Nanobody substitutions against a Bacillota tRNA-dihydrouridine synthase

A tryptophan, with its broad indole ring, stands out on one helix of the target site, next to a tyrosine. The target is a tRNA-dihydrouridine synthase from Bacillota, possibly a single domain of it, and the binder is a nanobody.

Target sequence: MKTYFEKGYIPERPTLQDMVEVMLRHARMMVQYKGEFTGIHEMRKHVAWYTGGYPNSSKLRDEVNHVESMEELEQLLRSWQRHQ

Starting nanobody: QVQLVESGGGLVQPGGSLRLSCAASGFTFSDYFMGWFRQDPGKEREFVAALNRDGSSTAYADSVKGRFTISRDNAKNTLYLQMNNPKPEDTAVYYCARLRFPPRFGEPDLADYWGQGTQVTVSS

Co-folded model of the target and the binder:
Amino acid sequence: MKTYFEKGYIPERPTLQDMVEVMLRHARMMVQYKGEFTGIHEMRKHVAWYTGGYPNSSKLRDEVNHVESMEELEQLLRSWQRHQ
Amino acid sequence: QVQLVESGGGLVQPGGSLRLSCAASGFTFSDYFMGWFRQDPGKEREFVAALNRDGSSTAYADSVKGRFTISRDNAKNTLYLQMNNPKPEDTAVYYCARLRFPPRFGEPDLADYWGQGTQVTVSS
């Protein structure tokens, strides 16, 4: 795939909020193309890639392994964002 | 302001090794994904390797897996590419790049800053 995002969406200096929005957009694309089960399970590894080096990223990585739906993933990432 | 300066390129024999460095300045290095790309004249830049902010996750092009190792030292604002067992097809200009996304998207357009490049030539 060449790109999931419009060029104008990528901010010059990404914030934590920007990163969470990118992860969620990536997840929605995966669900659209591969179905929710496969898309969400594959996103578990991508979440680790995006969030490595942030506080509480190990805890997030453990929790994301129990996420089974797009809604659960969004709730988890939004909660993690709020507690940073 | 943002600067990425590659060094360490040169002539290397097949089966040897070479280490590329990229010195970063003008931004908080540890906040960004980083990567290496390479390019032959007249062709698109090709992804080589990338890693996330603390180096805990890496990605490699299939053509370099097991031979090249990407790493970073955030205290020194430096990105590295260790090139072991290079082959003639690894001959290219190598570019350091600052990335916004994991390399799964594979686009040079997702890099927002590039270095000037360093030539690596693998003799036959």

Numbering runs sequentially along each chain and follows no antibody scheme. At the start, all three of the binder's CDR loops reach that tryptophan, W49. Each candidate is compared with the parent, the best design so far. Every structure here is predicted, and every effect on binding is a computed judgement of the modelled interface, with nothing measured.

Candidate 1. What does D31N do in CDR1, where the binder's aspartate forms a salt bridge with target R13? Result: the modelled interface holds level, and the parent stays. N31 hydrogen-bonds to the backbone of target E12 and rests against P14. Elsewhere, binder A59 meets W49 while binder R53 leaves target Y54. The neutral amide seems to trade the salt bridge for contacts of similar worth.

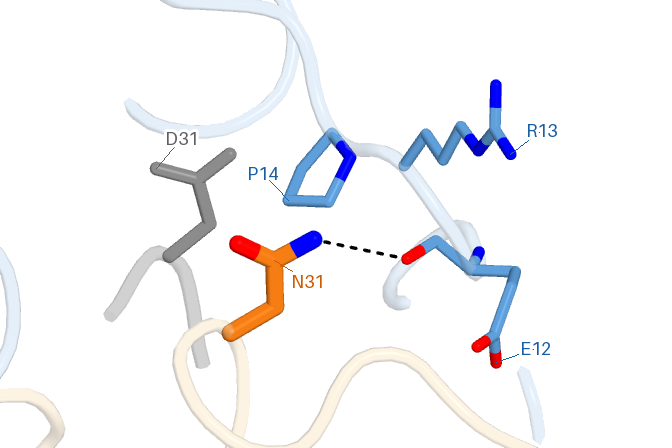
D31N beside target E12, R13 and P14, with the old side chain in gray, the new one in orange and target residues in blue. Each close-up shows one of several predicted models, with close polar atoms joined by dashes; the description keeps to bonds found in a majority of the models.

Candidate 2. Binder D109, in CDR3, forms a salt bridge with target K7. What follows from D109E, which keeps the charge and adds a methylene? Result: the modelled interface is about as good as before, and the parent is unchanged. The pose shifts and E109 finds no lasting partner, which suggests that the bridge to K7 contributes little.

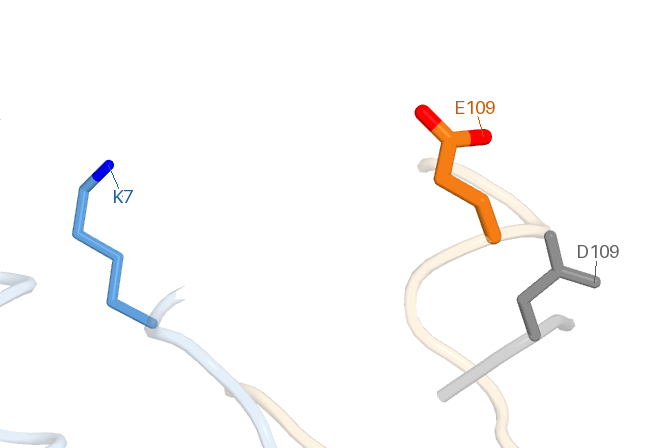
D109E shown with target K7.

Candidate 3. How does D112N fare, taking the charge from a CDR3 aspartate that has no stable contact with the target? Result: the modelled interface shows no real change, so the substitution is set aside. N112 only grazes target E12. Removing a negative charge near a glutamate could ease repulsion, but these residues are probably too loosely associated for it to matter.

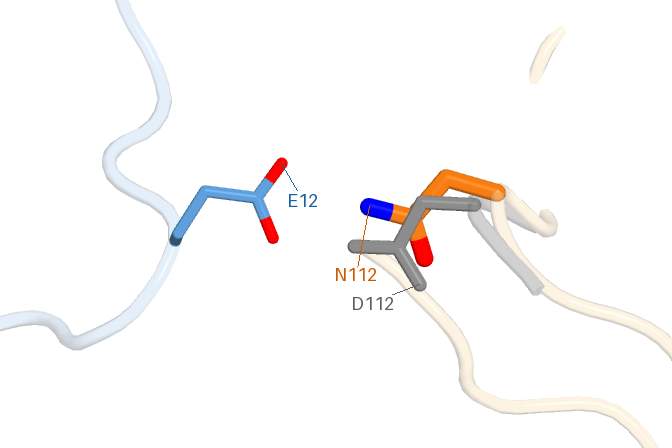
D112N near target E12, with the old binder laid onto the new pose.

Candidate 4. Binder R104, in CDR3, has no settled partner on the target. What happens with R104Y? Result: the modelled interface comes out about even, and the parent keeps its arginine. Y104 lies against target H26, H46, W49 and Y50 and hydrogen-bonds to H46. The ring thus finds an aromatic pocket in the helices, though these contacts bring no net gain. One possibility is that stripping water from the hydroxyl offsets them.

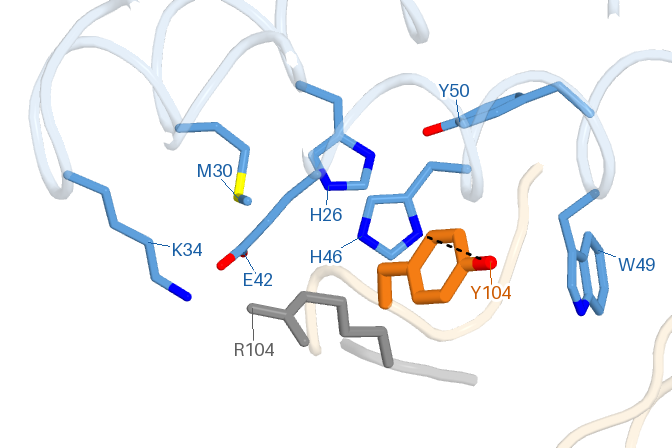
R104Y among target residues including H26, H46, W49 and Y50.

Candidate 5. What is the effect of T58R in CDR2, where the binder's threonine just brushes target W49? Result: the modelled interface neither improves nor deteriorates appreciably, and the parent stands. R58 brushes W49 just as lightly. Arginine can stack on an indole ring, but here the longer, charged side chain appears to add nothing.

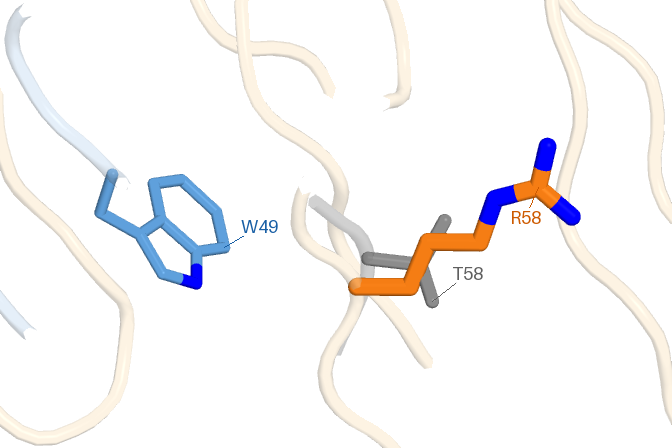
T58R next to target W49.

Candidate 6. Binder E107, in CDR3, rests on target T3. How does the shorter acid of E107D compare? Result: the modelled interface stays much the same, and the substitution is not kept. The pose moves, D107 holds no regular contact, and binder F105 comes away from target H26. The touch on T3 therefore seems dispensable in this parent.

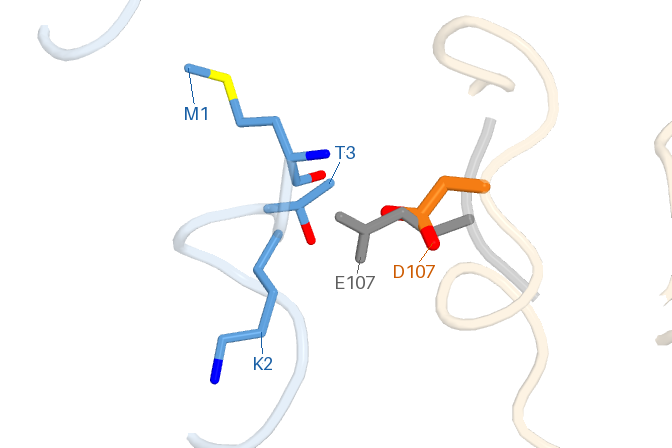
E107D with target M1, K2 and T3, the old binder laid onto the new pose.

Candidate 7. What does R104F make of the CDR3 position where the binder's arginine lacks a steady partner? Result: the modelled interface improves, and this candidate becomes the parent. F104 nestles against target H26, H46, W49 and Y50, the same pocket that tyrosine reaches. Since the two rings differ only by a hydroxyl, the likely lesson is that this pocket favors a wholly nonpolar ring, even at the price of a hydrogen bond.

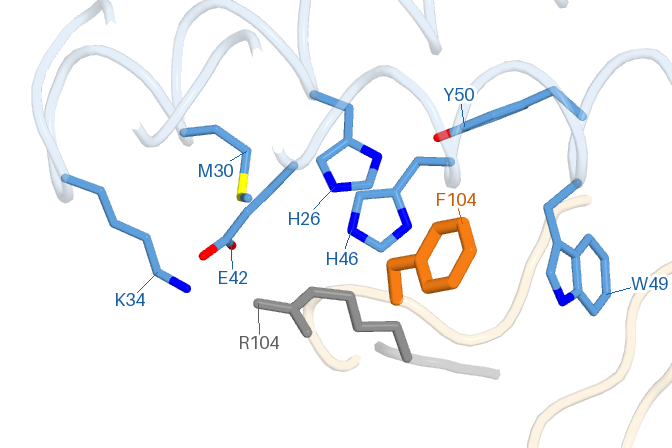
R104F among target residues including H26, H46, W49 and Y50.

Candidate 8. Binder F104 now sits against target H26, H46, W49 and Y50. What comes of F104P? Result: the modelled interface deteriorates, and phenylalanine stays. The binder can no longer be placed with confidence, so no new contacts can be described. Proline lacks the reach of an aromatic ring and restricts the backbone, and either could unsettle this part of CDR3.

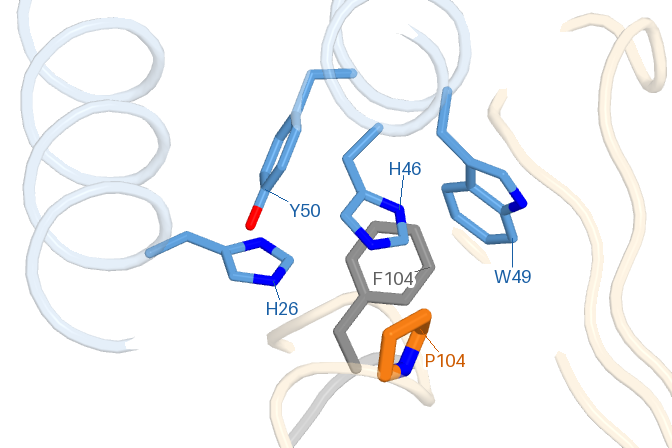
F104P with target H26, H46, W49 and Y50.

Candidate 9. Binder L110, in CDR3, makes no consistent contact with the target. How does the polar replacement L110N fare? Result: the modelled interface improves, making R104F/L110N the parent. N110 also stays clear of the target. However, binder R100 gains contact with target I10 and a hydrogen bond to the backbone of P11, while binder R53 loses its bond to the backbone of Y50. The benefit is presumably indirect, perhaps through the way CDR3 is held.

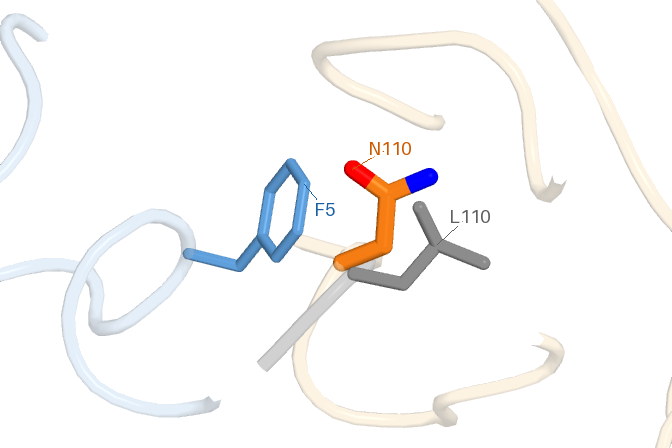
L110N shown with target F5.

Candidate 10. In this parent, binder D109 only skims target F5. What does D109E do in that setting? Result: the modelled interface deteriorates sharply, and aspartate is retained. E109 has no stable partner and the pose shifts. Binder Y32 gains a hydrogen bond to the backbone of target E12, but binder F33, A50 and R100 lose their packing on target M19, W49 and I10, respectively. A substitution tolerated earlier now seems to disturb the seating of the whole binder.

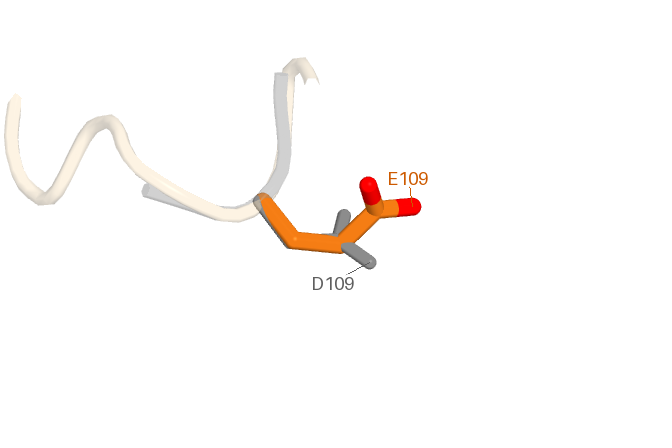
D109E with the old binder laid onto the new pose and no target residue close enough to draw.

Candidate 11. Binder F105, in CDR3, leans on target M1 and M29. What is the effect of F105P? Result: the modelled interface deteriorates by a wide margin, so the parent stays. P105 scarcely reaches M29, and the pose moves. Binder F104 picks up M29 and binder Y32 bonds to the backbone of E12, but binder P103 leaves W49, F33 leaves M19, and R100 loses its bond to P11. Proline probably both removes a useful nonpolar surface and reshapes the loop.

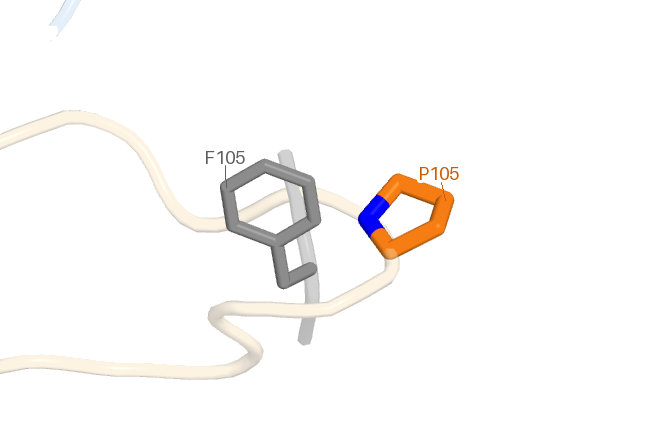
F105P with the old binder laid onto the new pose and no target residue near enough to draw.

Candidate 12. How does F105Q compare, putting a flexible amide where the binder's ring meets target M1 and M29? Result: here too the modelled interface deteriorates greatly, and F105 is kept. Q105 makes only glancing contact with target M1, K2 and Y4. Binder F33 parts from M19 and Y50, and binder R100 loses its bond to the P11 backbone. As glutamine imposes none of proline's backbone constraints, the shared cause is probably the loss of a large hydrophobic side chain against methionine.

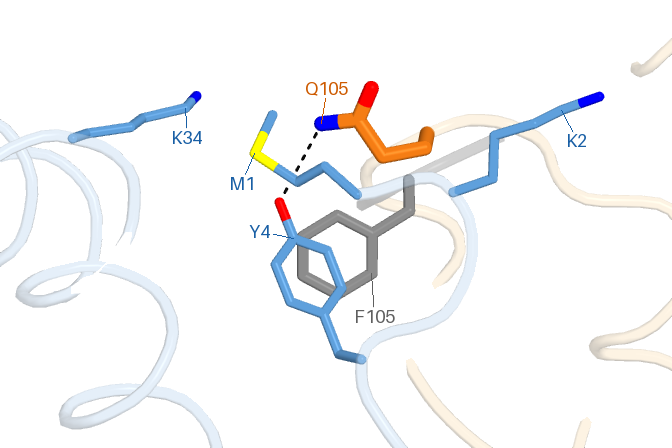
F105Q with target M1, K2, Y4 and K34, the old binder laid onto the new pose.

Candidate 13. Binder S57, in CDR2, lies against target W49. What happens with the larger, nonpolar side chain of S57V? Result: the modelled interface deteriorates severely, and serine remains. No reliable pose emerges. Valine might seem a natural partner for tryptophan, but its branched side chain may crowd this spot, or the loop may need serine's hydroxyl.

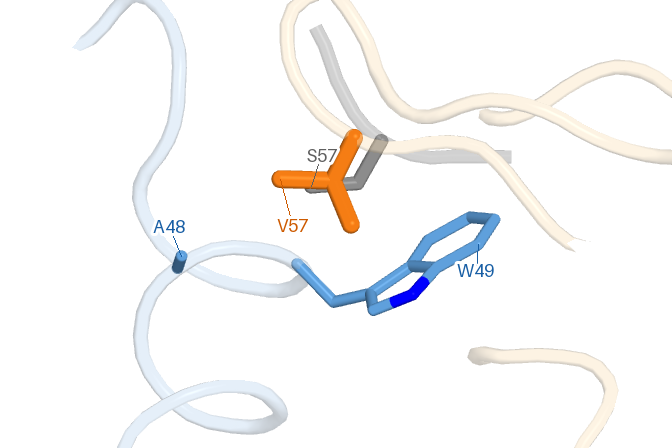
S57V beside target A48 and W49.

Candidate 14. Binder Y32, in CDR1, packs against target R13. What does the smaller ring of Y32H do? Result: the modelled interface deteriorates, leaving the parent in place. H32 keeps no steady hold on the target. Binder F33 loses Y50, and binder R100 loses both P14 and its bond to the P11 backbone. The polar imidazole may be a poor partner for the arginine, leaving nearby contacts less well supported.

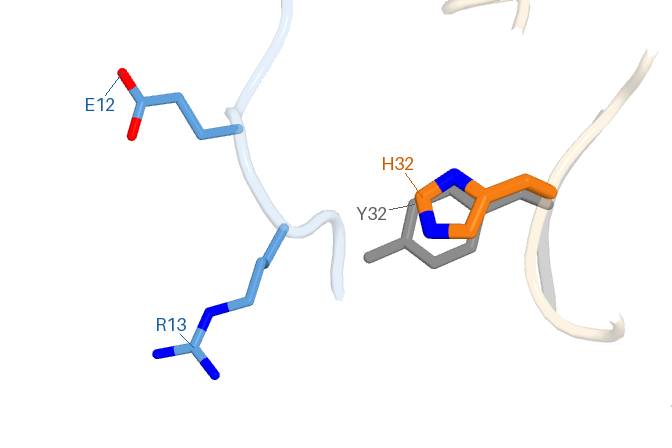
Y32H beside target E12 and R13.

Candidate 15. What about Y32L, which offers target R13 an aliphatic side chain in place of the binder's tyrosine? Result: the modelled interface improves, and Y32L/R104F/L110N becomes the parent. L32 preserves the packing on R13, while binder F105 lets go of target M1. Arginine has a hydrocarbon stem beneath its charged tip, and a compact nonpolar side chain may fit against it more comfortably than a ring does.

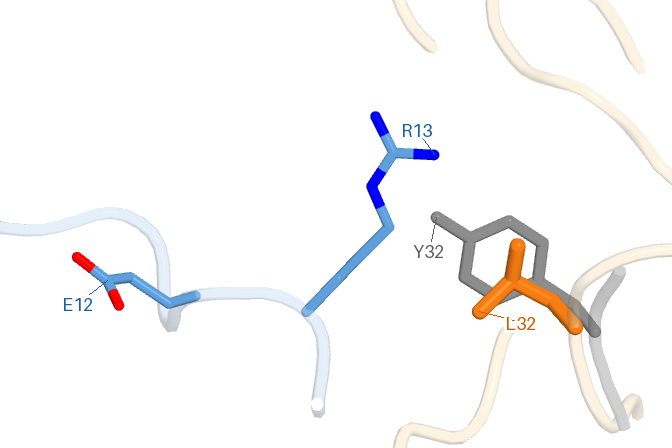
Y32L beside target E12 and R13.

Candidate 16. Binder D109 now has no regular contact with the target. How does D109E fare in this parent? Result: the modelled interface deteriorates steeply, and D109 stays. E109 likewise has no partner. Binder F101 and F105 gain target F5 and M1, respectively, but binder F33 and F101 both lose M19, and R100 loses P14. No direct contact at position 109 explains this, so the shorter acid may matter for the shape of CDR3.

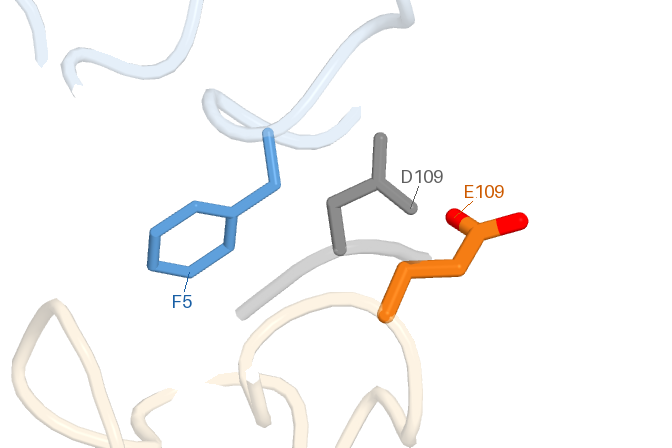
D109E near target F5.

Candidate 17. Binder L32 rests against target R13. What follows from L32F, a ring without tyrosine's hydroxyl? Result: the modelled interface deteriorates markedly, and leucine is kept. F32 still packs on R13, and binder D31 now does too, so the contacts alone do not account for the drop. With tyrosine, histidine and phenylalanine all behind leucine, side-chain shape seems to count here as well as hydrophobicity.

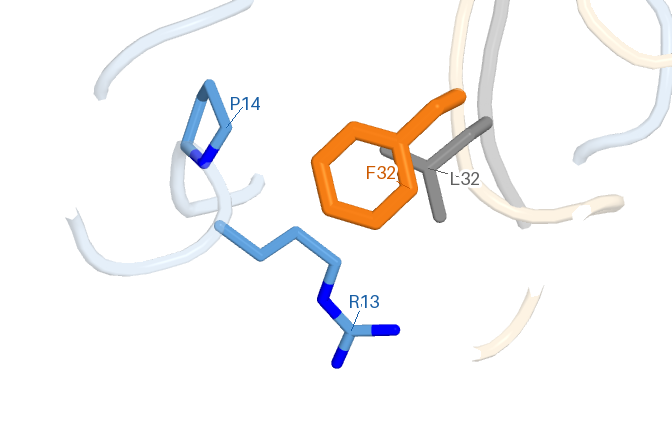
L32F beside target R13 and P14.

Candidate 18. Binder A111, in CDR3, has no lasting contact with the target. What does the added bulk of A111V do? Result: the modelled interface is essentially unchanged, and the parent stands. V111 does not engage the target either, so the position probably has room for the extra methyl groups but nothing for them to meet.

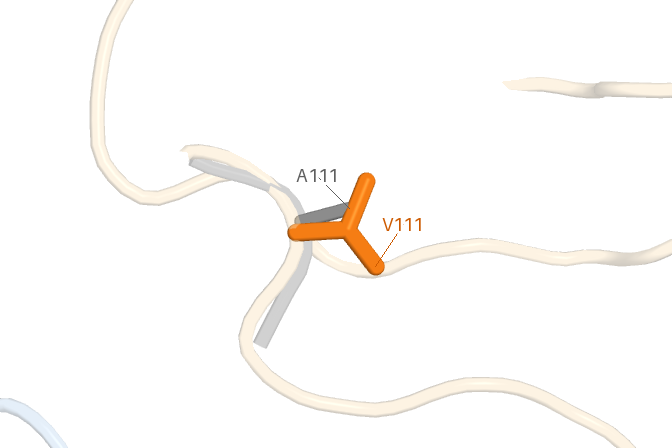
A111V, with no target residue close enough to draw.

The best design overall is Y32L/R104F/L110N. Its modelled interface is greatly improved over the starting one, and its pose is predicted with confidence.

Final nanobody: QVQLVESGGGLVQPGGSLRLSCAASGFTFSDLFMGWFRQDPGKEREFVAALNRDGSSTAYADSVKGRFTISRDNAKNTLYLQMNNPKPEDTAVYYCARLRFPPFFGEPDNADYWGQGTQVTVSS

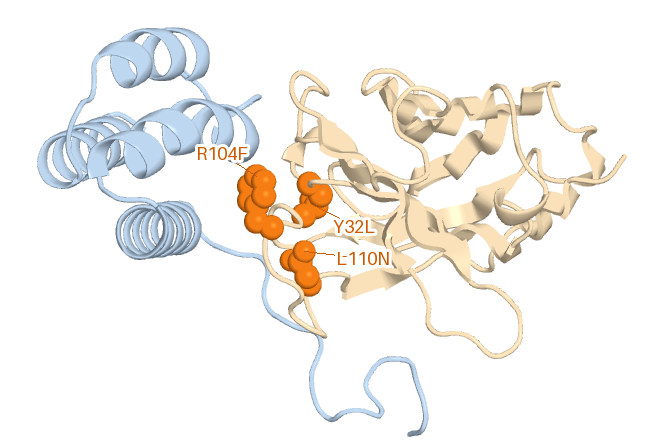
The whole final complex, with the target in pale blue, the binder in pale orange and the side chains that differ from the start as orange spheres.

The predictions favor a binder that surrounds target W49 and Y50. Binder F33 and P102 pack on both, while A50, S57, A59 and P103 also meet W49, and N52 and T58 add hydrogen bonds to it. Phenylalanine is the preferred residue among those tried at binder position 104, in the pocket of target H26, H46, W49 and Y50. Beside it, position 105 favors a large hydrophobic side chain for target H26 and M29. Binder F101 covers target P14, M19 and V22, and several much poorer candidates lose the contact between binder F33 and M19.

Around this core, the models prefer leucine at binder position 32 against target R13, and serine over valine at 57. Polar contacts line the rim: binder R53 bonds to target Y54, D54 to the backbone of G53, and R100 to the backbone of E12, while E107 forms a salt bridge with R25. Asparagine at binder position 110 and aspartate at 109 are favored without a steady hold on the target, perhaps because they shape CDR3.

The predictions argue against proline at 104 or 105, glutamine at 105, valine at 57, aromatic rings at 32 and, in the improved designs, glutamate at 109. They favor well-fitted nonpolar packing on this aromatic and methionine-rich surface, and an added contact or hydrogen bond does not by itself bring a better predicted interface.